Engineer: The target is an autotransporter-associated beta strand repeat-containing protein from Pseudomonas sp. 5P_5.1_Bac1, possibly a single domain of it: WGADTNWTNSTGKNANDWSGGQFAVFGGQGGTVTIDGQRTFSGIQFLSNGYQLVGTAGTLEAVNAADGSLASLRVAGNTSALIAAQLVGSGGIEKLDGGTLVLSGANTYSGGTLVSGGTLIGNTTSLQGDIVDNADLIFQQDVNGTFSGNLSGTGSAYKRGAGTLLFTGDHSFSGDFLI

The starting binder is a nanobody, numbered sequentially rather than by an antibody scheme: QVQLVESGGGLVQAGDSLRLSCAASGRTFSKYSMGWFRQALGKEREFVAVIGRSGRYAYYTDSVKGRFTISRDNAKNTVYLQMNSLKPEDTAVYYCARFHKGVLGRYYDPEKYDYWGQGTQVTVSS

Structure prediction before any mutation:
């Protein structure tokens, strides 16, 4: 059941189709959306609580917007969303708005991660590349993991879970990291 | 240049509750994680709780989990410690502290905090 998906252009307005580098808007009742095949995006917006994007064989490819900005992942305040589908591609992601985004896929995107608002939750297999954290970032480590990217920004970062988090990248972070 | 002033301590009986407040001066309160430590007579200062800058996430020492709640109000430049089900072992001077910005560090390490209040006494009689 994934029929409630709306797509928009880079301004966040609804669009009639999804072309590579456009925004998808999830404004329905929430629930599980199955990603089959390969889908590119420059933006995903969750307006309603409880969306889960899953992919047993499908992938989501992050592509920077035409102006060079990272692909947008927006989660409305007081809501949460899960992306368990694998995020791939040479683009990066920017977490925006006041809600909570959980990334649980075995991701391989290479353009880095920017946390601009709310909370981004991931682990060492789902968070890729250098991270600029200007809001709340949680490493949920239920198993041991190593993060080799650099961490910078002015926000707070947190480690949760019973697993060990080993940092091997450079740290120029001017915010708080509570381990 | 930052002052932290604790209040709300006192003498209570085991099982009672207290709420501590820590008022911070200055314009940068919302840019820092804030913590509570305590020091019993003849003991080293020990970590109690810390709250992130947004107020959404916190850590606690094991002996207070489920009984104490840290919170903050960034509009009032204040951090709180709600202490429920108090035990004689909770008797200590309680200190508010500010986590050092720009440091990757363990939240329970007092050397990672750059400003400290003067403390407020909490005494729990049995």
């Amino acid at each position: 059941w994934g029929a409630d998906t709306n797509w928009t252009n880079s301004t966040g307005k609804n669009a009639n189709d999804w072309s590579g580098g456009q925004f998808a808007v999830f404004g329905g009742q929430g629930g599980t959306v199955t990603i089959d095949g390969q889908r590119t995006f420059s933006g995903i917006q969750f307006l309603s609580n409880g969306y889960q994007l899953v992919g047993t064989a499908g992938t989501l490819e992050a592509v920077n917007a035409a102006d060079g900005s990272l692909a947008s992942l927006r989660v409305a305040g007081n809501t949460s969303a899960l992306i368990a589908a694998q995020l791939v591609g040479s683009g990066g992601i920017e977490k925006l708005d006041g809600g909570t985004l959980v990334l649980s896929g075995a991701n391989t995107y290479s353009g880095g991660t920017l946390v601009s608002g709310g909370t981004l939750i991931g682990n060492t297999t789902s968070l890729q590349g250098d991270i600029v954290d200007n809001a709340d970032l949680i490493f949920q480590q239920d198993v041991n993991g190593t993060f080799s990217g650099n961490l910078s920004g002015t926000g707070s970062a947190y480690k949760r879970g019973a697993g060990t988090l080993l940092f091997t990248g450079d740290h120029s972070f001017s915010g708080d990291f509570l381990i | 240049q930052v002052q932290l002033v604790e209040s709300g301590g006192g003498l209570v009986q085991a099982g009672d509750s207290l709420r501590l407040s820590c008022a911070a001066s200055g314009r940068t309160f919302s840019k820092y994680s804030m913590g509570w430590f305590r020091q019993a007579l003849g003991k080293e200062r020990e970590f109690v709780a810390v709250i992130g800058r947004s107020g959404r996430y916190a850590y606690y020492t094991d002996s207070v989990k489920g009984r104490f709640t840290i919170s903050r109000d960034n509009a009032k430049n204040t951090v709180y410690l709600q202490m429920n089900s108090l035990k004689p072992e909770d008797t200590a001077v309680y200190y508010c502290a500010r986590f050092h910005k720009g440091v990757l560090g363990r939240y329970y390490d007092p050397e990672k905090y750059d400003y400290w209040g003067q403390g407020t006494q909490v005494t729990v009689s049995s």

Where does it sit?

Analyst: Across a set of strands and their adjoining loops. The binder's CDR2 lies over the target's Thr119, Asp136, Ile138 and Tyr158, while CDR3 follows the target's end segment, Ser174 to Ile179. All structures and outcomes here are a model's predictions, plausible but unmeasured. Each variant is compared with the baseline, the best design so far.

Engineer: The binder's Tyr57 hydrogen-bonds to the target's Thr119 and rests against Asp136, Ile138 and Tyr158. How is binding affected by Tyr57 to Glu?

Analyst: Negatively, in the prediction, with no reliable placement on the target. Glutamate gives up the ring and probably brings a negative charge too near Asp136.

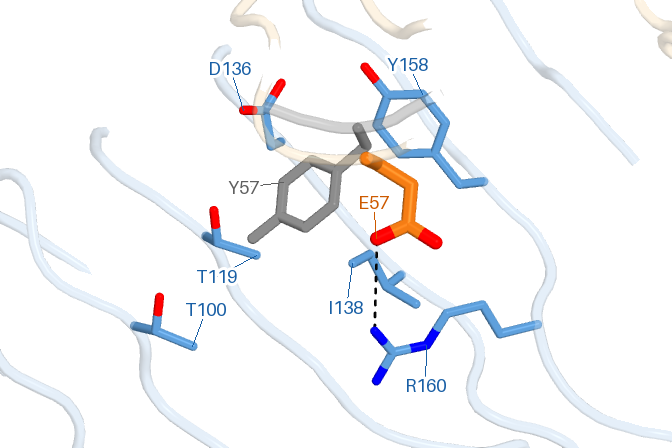
Tyr57 to Glu near Thr119, Asp136 and Tyr158, with the old side chain gray, the new one orange and target residues blue. Throughout, dashed lines are the polar contacts of just the one model drawn; the discussion ignores those that don't recur across predictions.

Engineer: Gly52 in CDR2 only grazes the target's Tyr158 and Leu178. Is Gly52 to Tyr harmful or helpful to the complex?

Analyst: Predicted to be harmful. The model cannot settle on a bound arrangement, perhaps because there is no room for a ring here.

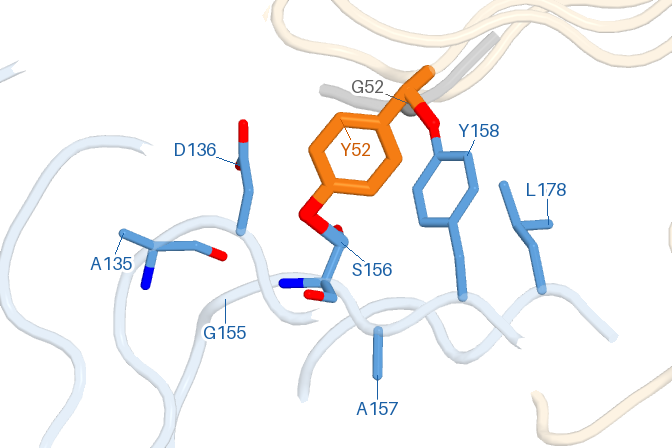
Gly52 to Tyr beside the target's Ser156, Tyr158 and Leu178.

Engineer: Tyr107 in CDR3 leans on the target's Leu178 and Ile179. How would Tyr107 to Ile change the interaction?

Analyst: It likely wouldn't, by the prediction, so Tyr107 stays. Isoleucine touches the same residues and forms a backbone hydrogen bond with Ile179. A branched nonpolar side chain apparently serves about as well as the ring.

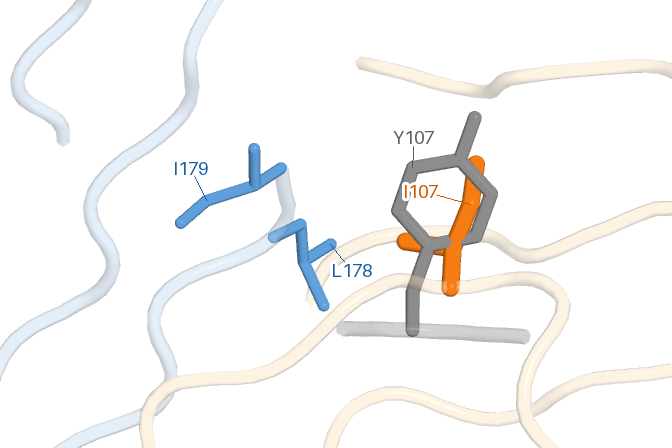
Tyr107 to Ile beside the target's Leu178 and Ile179.

Engineer: Take Tyr57 to Gly together with Gly105 to Ala. Tyr57 covers the Thr119 patch, and Gly105 brushes the target's Phe177, Leu178 and Ile179. How is binding affected?

Analyst: Negatively, as modelled, and the docking is uncertain. Removing the side chain at 57 is a plausible cause, but the added methyl at 105 could also interfere.

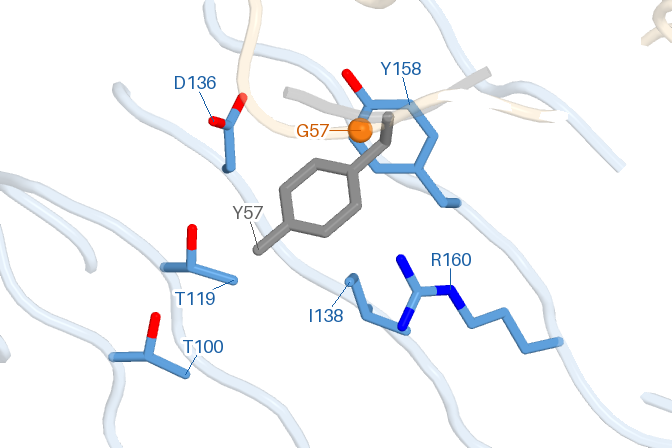
Tyr57 to Gly near the target's Thr119, Ile138 and Tyr158.

Engineer: Is Tyr57 to Ser harmful or helpful? It keeps a hydroxyl, and the tyrosine hydrogen-bonds to Thr119.

Analyst: Harmful, the model suggests, with no trustworthy complex. Serine is probably too short to reach Thr119 or to cover Ile138 and Tyr158.

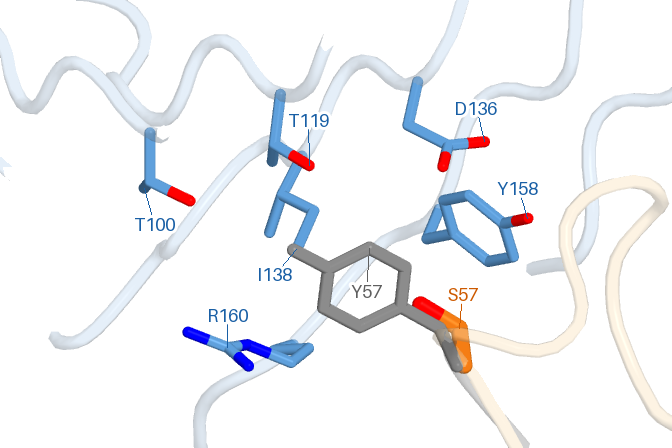
Tyr57 to Ser, laid onto the earlier design's pose, near the target's Thr119, Ile138 and Tyr158.

Engineer: How would Tyr107 to Trp, a bigger ring against Leu178 and Ile179, change the interaction?

Analyst: It is expected to weaken it, and the binder's position becomes doubtful. Since isoleucine is tolerated, the double ring may simply be too bulky.

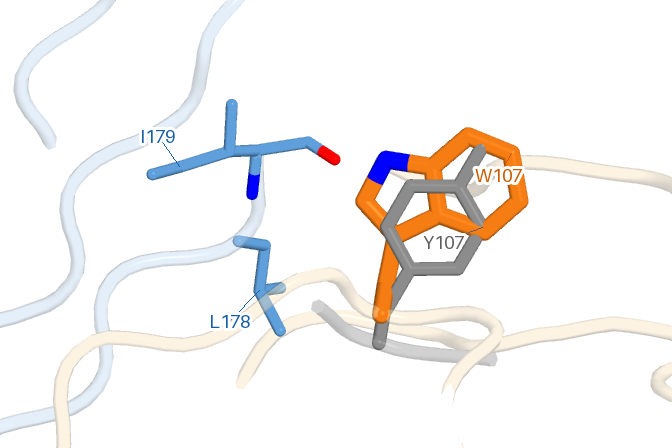
Tyr107 to Trp beside the target's Leu178 and Ile179.

Engineer: Phe99 in CDR3 lies against the target's Asp176 and Leu178. How is binding affected by Phe99 to Leu?

Analyst: Negatively, according to the model, which finds no convincing fit. Leucine is still nonpolar, so the loss may come from giving up a broad, flat surface.

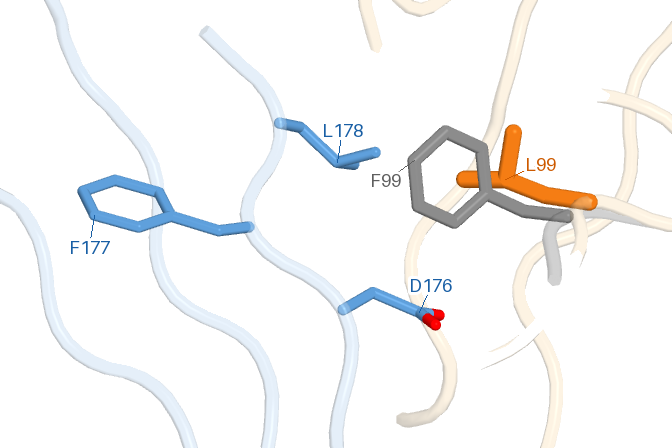
Phe99 to Leu near the target's Asp176, Phe177 and Leu178.

Engineer: The binder's Val50 makes only slight contact with the target's Leu178. Is Val50 to Phe harmful or helpful?

Analyst: Computed to be harmful, leaving no dependable binding geometry. A light contact need not mean spare room, and the ring may crowd Leu178 or the binder's own loops.

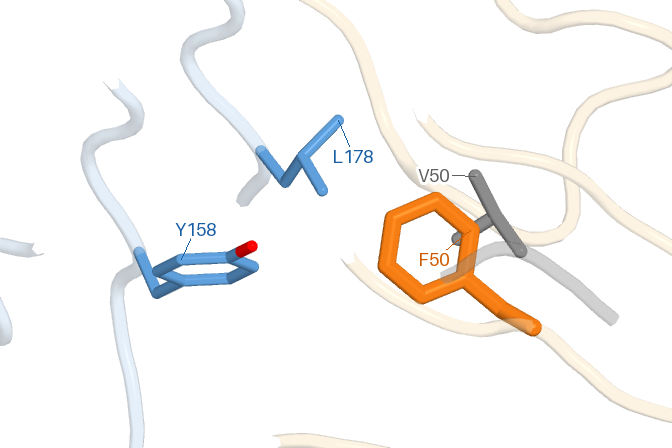
Val50 to Phe beside the target's Tyr158 and Leu178.

Engineer: How would Tyr32 to Asp with Tyr57 to Phe change the interaction? Tyr32 in CDR1 skims the target's Asp176, and Tyr57 supplies the hydrogen bond to Thr119.

Analyst: The pair is predicted to weaken it, with no clear docking. Phenylalanine cannot make that bond, and the new aspartate might repel Asp176. Either could be responsible.

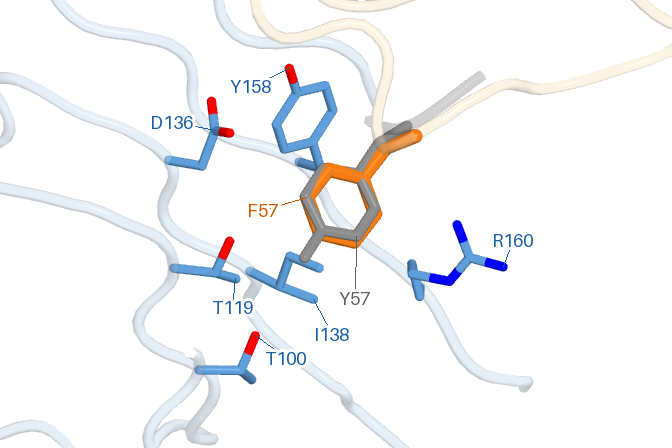
Tyr57 to Phe near the target's Thr119, Ile138 and Tyr158.

Engineer: Arg53 in CDR2 bonds to the backbone of the target's Thr154 and lies along Gly155 and Ser156, while Phe99 meets Asp176 and Leu178. How is binding affected by Arg53 to Ser with Phe99 to Trp?

Analyst: Positively, in the prediction, and this variant becomes the baseline. Ser53 hydrogen-bonds to Ser156, and Trp99 keeps the phenylalanine's partners. The binder's Ser33 loses touch with Leu178, but the backbone of Gly102 gains a bond to Asp176, and Val103 pairs with the backbone of Phe177. CDR3 may be seated better, though neither change can take the credit alone.

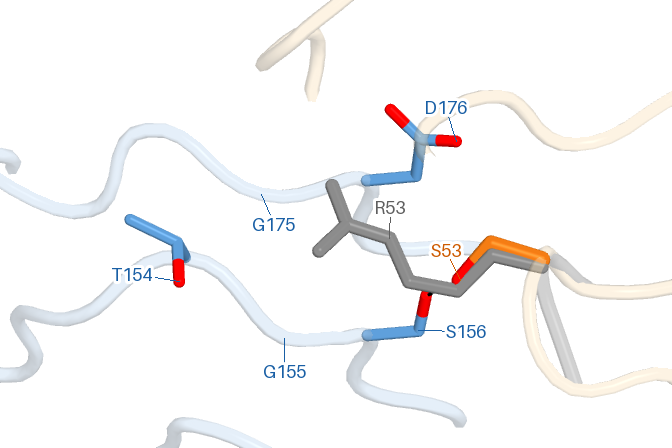
Arg53 to Ser near the target's Thr154, Gly155 and Ser156.

Engineer: On that baseline, is Tyr57 to His harmful or helpful? It replaces the ring that meets Thr119, Asp136, Ile138 and Tyr158.

Analyst: Helpful, by a large predicted margin, so His57 is carried forward. It touches the same residues and keeps the hydrogen bond to Thr119, so the contacts don't explain the gain. Perhaps a compact ring that can still hydrogen-bond fits this partly polar patch more comfortably.

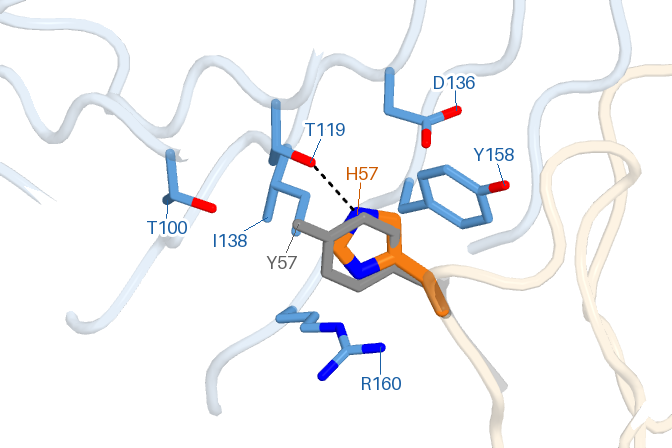
Tyr57 to His near the target's Thr119, Asp136, Ile138 and Tyr158.

Engineer: In CDR3, Leu104 now touches the target's Phe177. Tyr107 rests on Leu178 and Ile179 and has a backbone bond with the latter. How would Leu104 to Glu with Tyr107 to Arg change the interaction?

Analyst: The predicted effect is about nil, and neither is kept. Glu104 reaches both Phe177 and Ile179. Arg107 loses the nonpolar contacts but retains the backbone bond and adds another bond to Ile179's backbone. Gains and losses may cancel.

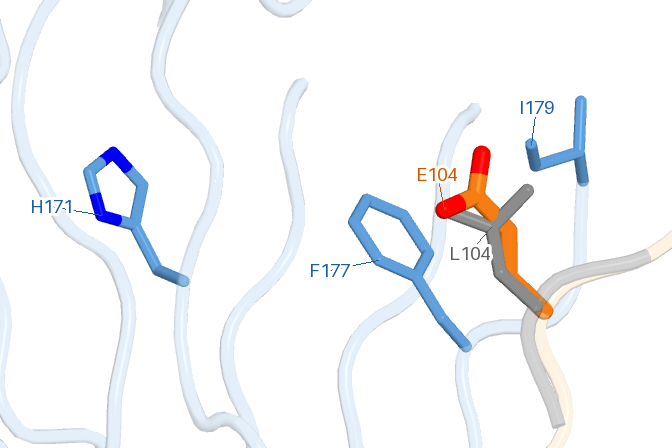
Leu104 to Glu near the target's His171, Phe177 and Ile179.

Engineer: How is binding affected by Leu104 to Arg alone, in place of that leucine against Phe177?

Analyst: Positively, as computed, and Arg104 joins the baseline. It contacts Ile179 as well as Phe177, plausibly laying its long stem across them with the charged tip toward water. Glutamate reaches the same residues, but its accompanying change prevents a clean comparison of charge.

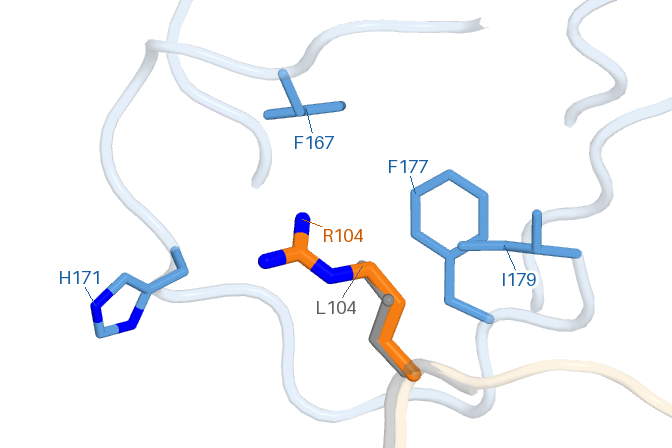
Leu104 to Arg near the target's Phe167, Phe177 and Ile179.

Engineer: Is Arg104 to Phe with Tyr107 to Phe harmful or helpful? Arg104 spans Phe177 and Ile179, and Tyr107 sits against Leu178 and Ile179.

Analyst: Modelled as harmful. Phe104 keeps Phe177 and reaches the target's Phe167 and His171, but leaves Ile179. Phe107 retains the tyrosine's contacts. That points tentatively to position 104, although the lost hydroxyl at 107 could matter too.

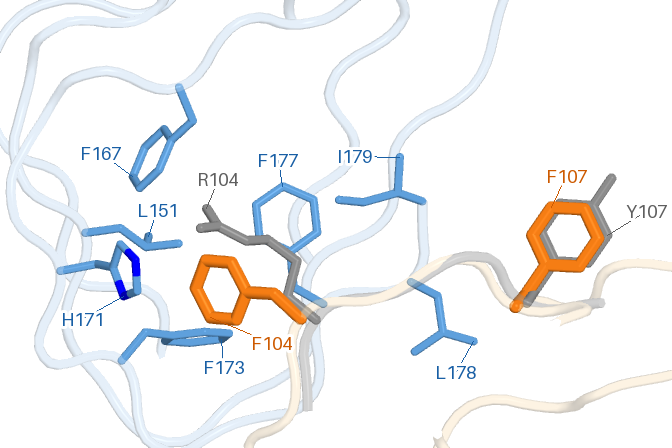
Arg104 to Phe and Tyr107 to Phe near the target's Phe167, His171, Phe177, Leu178 and Ile179.

Engineer: His57 bonds to Thr119 and touches Asp136, Ile138 and Tyr158. How would His57 to Tyr change the interaction on this baseline?

Analyst: It would weaken it, the model predicts, so histidine stays. Tyrosine touches Ile138, Tyr158 and the target's Arg160, but loses Thr119 and Asp136. The binder's Ala58 and Tyr59 also lose their contacts with Arg160, suggesting that the longer side chain displaces this stretch of CDR2.

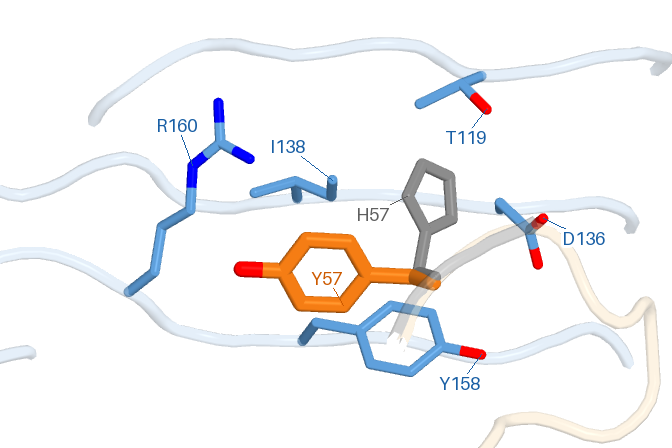
His57 to Tyr near the target's Thr119, Asp136, Tyr158 and Arg160.

Engineer: Ser33 in CDR1 hydrogen-bonds to the target's Asp176 through both side chain and backbone, and Val103 pairs with Phe177's backbone. How is binding affected by Ser33 to Val with Val103 to Pro?

Analyst: Negatively, and the predicted loss is large. Val33 touches Asp176 and Leu178 without hydrogen bonds, while Pro103, lacking a backbone NH, only grazes Gly175 and Phe177. The binder's Tyr59 also loses its bond to Leu178's backbone. A new salt bridge from the binder's Lys101 to Asp176 evidently cannot compensate. Both changes remove hydrogen bonds, so both may contribute.

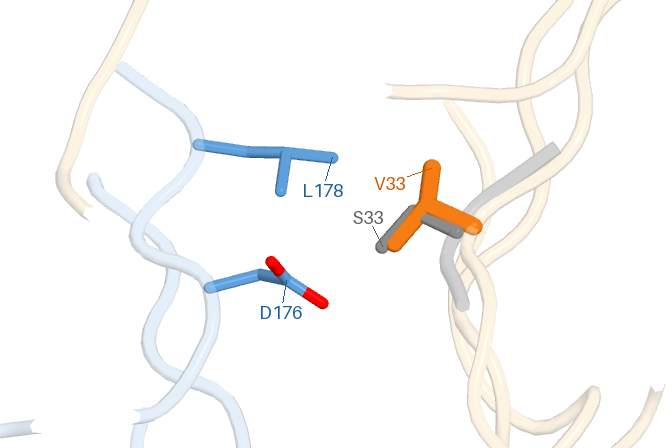
Ser33 to Val beside the target's Asp176 and Leu178.

Engineer: Gly52 just brushes Tyr158, and Trp99 lies against Asp176 and Leu178. Is Gly52 to Trp with Trp99 to Lys harmful or helpful?

Analyst: Very harmful in the prediction, with no credible bound structure. Bulk at 52 and loss of the ring at 99 each resemble an earlier setback, but their shares cannot be separated.

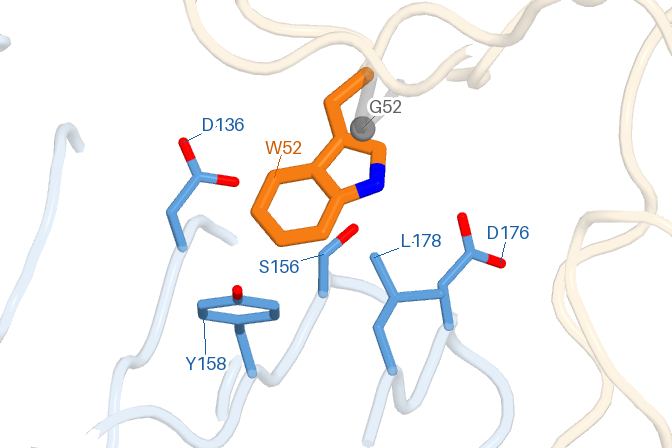
Gly52 to Trp near the target's Ser156, Tyr158 and Leu178.

Engineer: Arg56 in CDR2 rests on the target's Gly118 and forms a salt bridge with Asp136. How would Arg56 to Lys change the interaction?

Analyst: The model expects essentially no difference, and Arg56 stays. Lysine only skims Gly98, Gly118 and Asp136, but His57 gains a hydrogen bond to Asp136, which may offset the lost bridge.

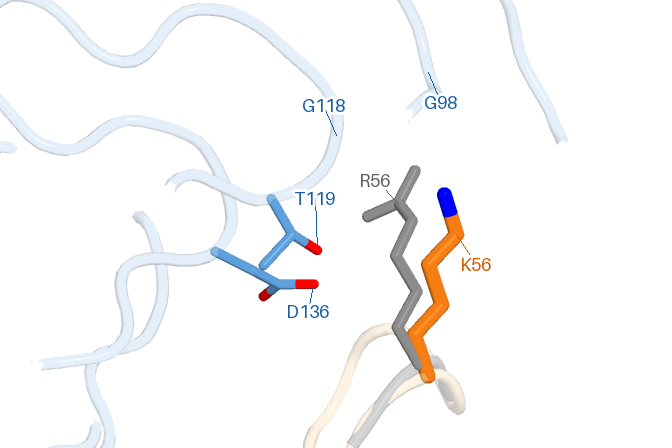
Arg56 to Lys near the target's Gly98, Gly118 and Asp136.

Engineer: Which design comes out best overall?

Analyst: The one carrying Arg53 to Ser, Tyr57 to His, Phe99 to Trp and Leu104 to Arg. It is predicted to bind far better than the start, and its interface is modelled with confidence: QVQLVESGGGLVQAGDSLRLSCAASGRTFSKYSMGWFRQALGKEREFVAVIGSSGRHAYYTDSVKGRFTISRDNAKNTVYLQMNSLKPEDTAVYYCARWHKGVRGRYYDPEKYDYWGQGTQVTVSS

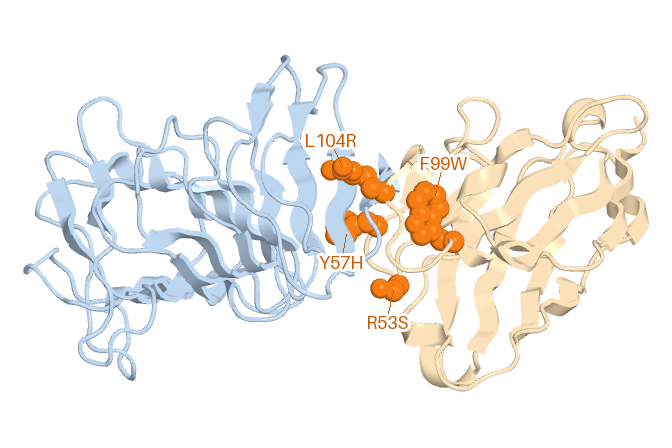
The whole final complex, with the target pale blue, the binder pale orange and the side chains that differ from the start as orange spheres.

Engineer: What does this target want from a binder?

Analyst: On the CDR2 side, the predictions favor a compact, hydrogen-bonding ring at 57, with histidine the best tried, against the target's Thr119, Asp136, Ile138 and Tyr158. Around it, the binder's Ser53 bonds to Ser156, Ser54 and Arg56 engage Asp136, and Tyr59 lies against Tyr158, Arg160 and Leu178. Lysine is an acceptable alternative at 56.

Along the target's end segment, they favor backbone hydrogen bonds from the binder's Gly102, Val103, Gly105 and Tyr107, with Ser33 holding Asp176. Position 99 suits a large aromatic against Asp176 and Leu178, although tryptophan's gain comes only paired with Ser53. Position 104 prefers a long arginine across Phe177 and Ile179, and 107 accepts tyrosine or isoleucine.

They disfavor large rings at 50 and 52, tryptophan at 107, leucine at 99, and small or acidic residues at 57. Above all, they favor keeping 52 small alongside an aromatic 99, and preserving the hydrogen bonds at 33 and 103, since changing either pair brings the largest predicted losses.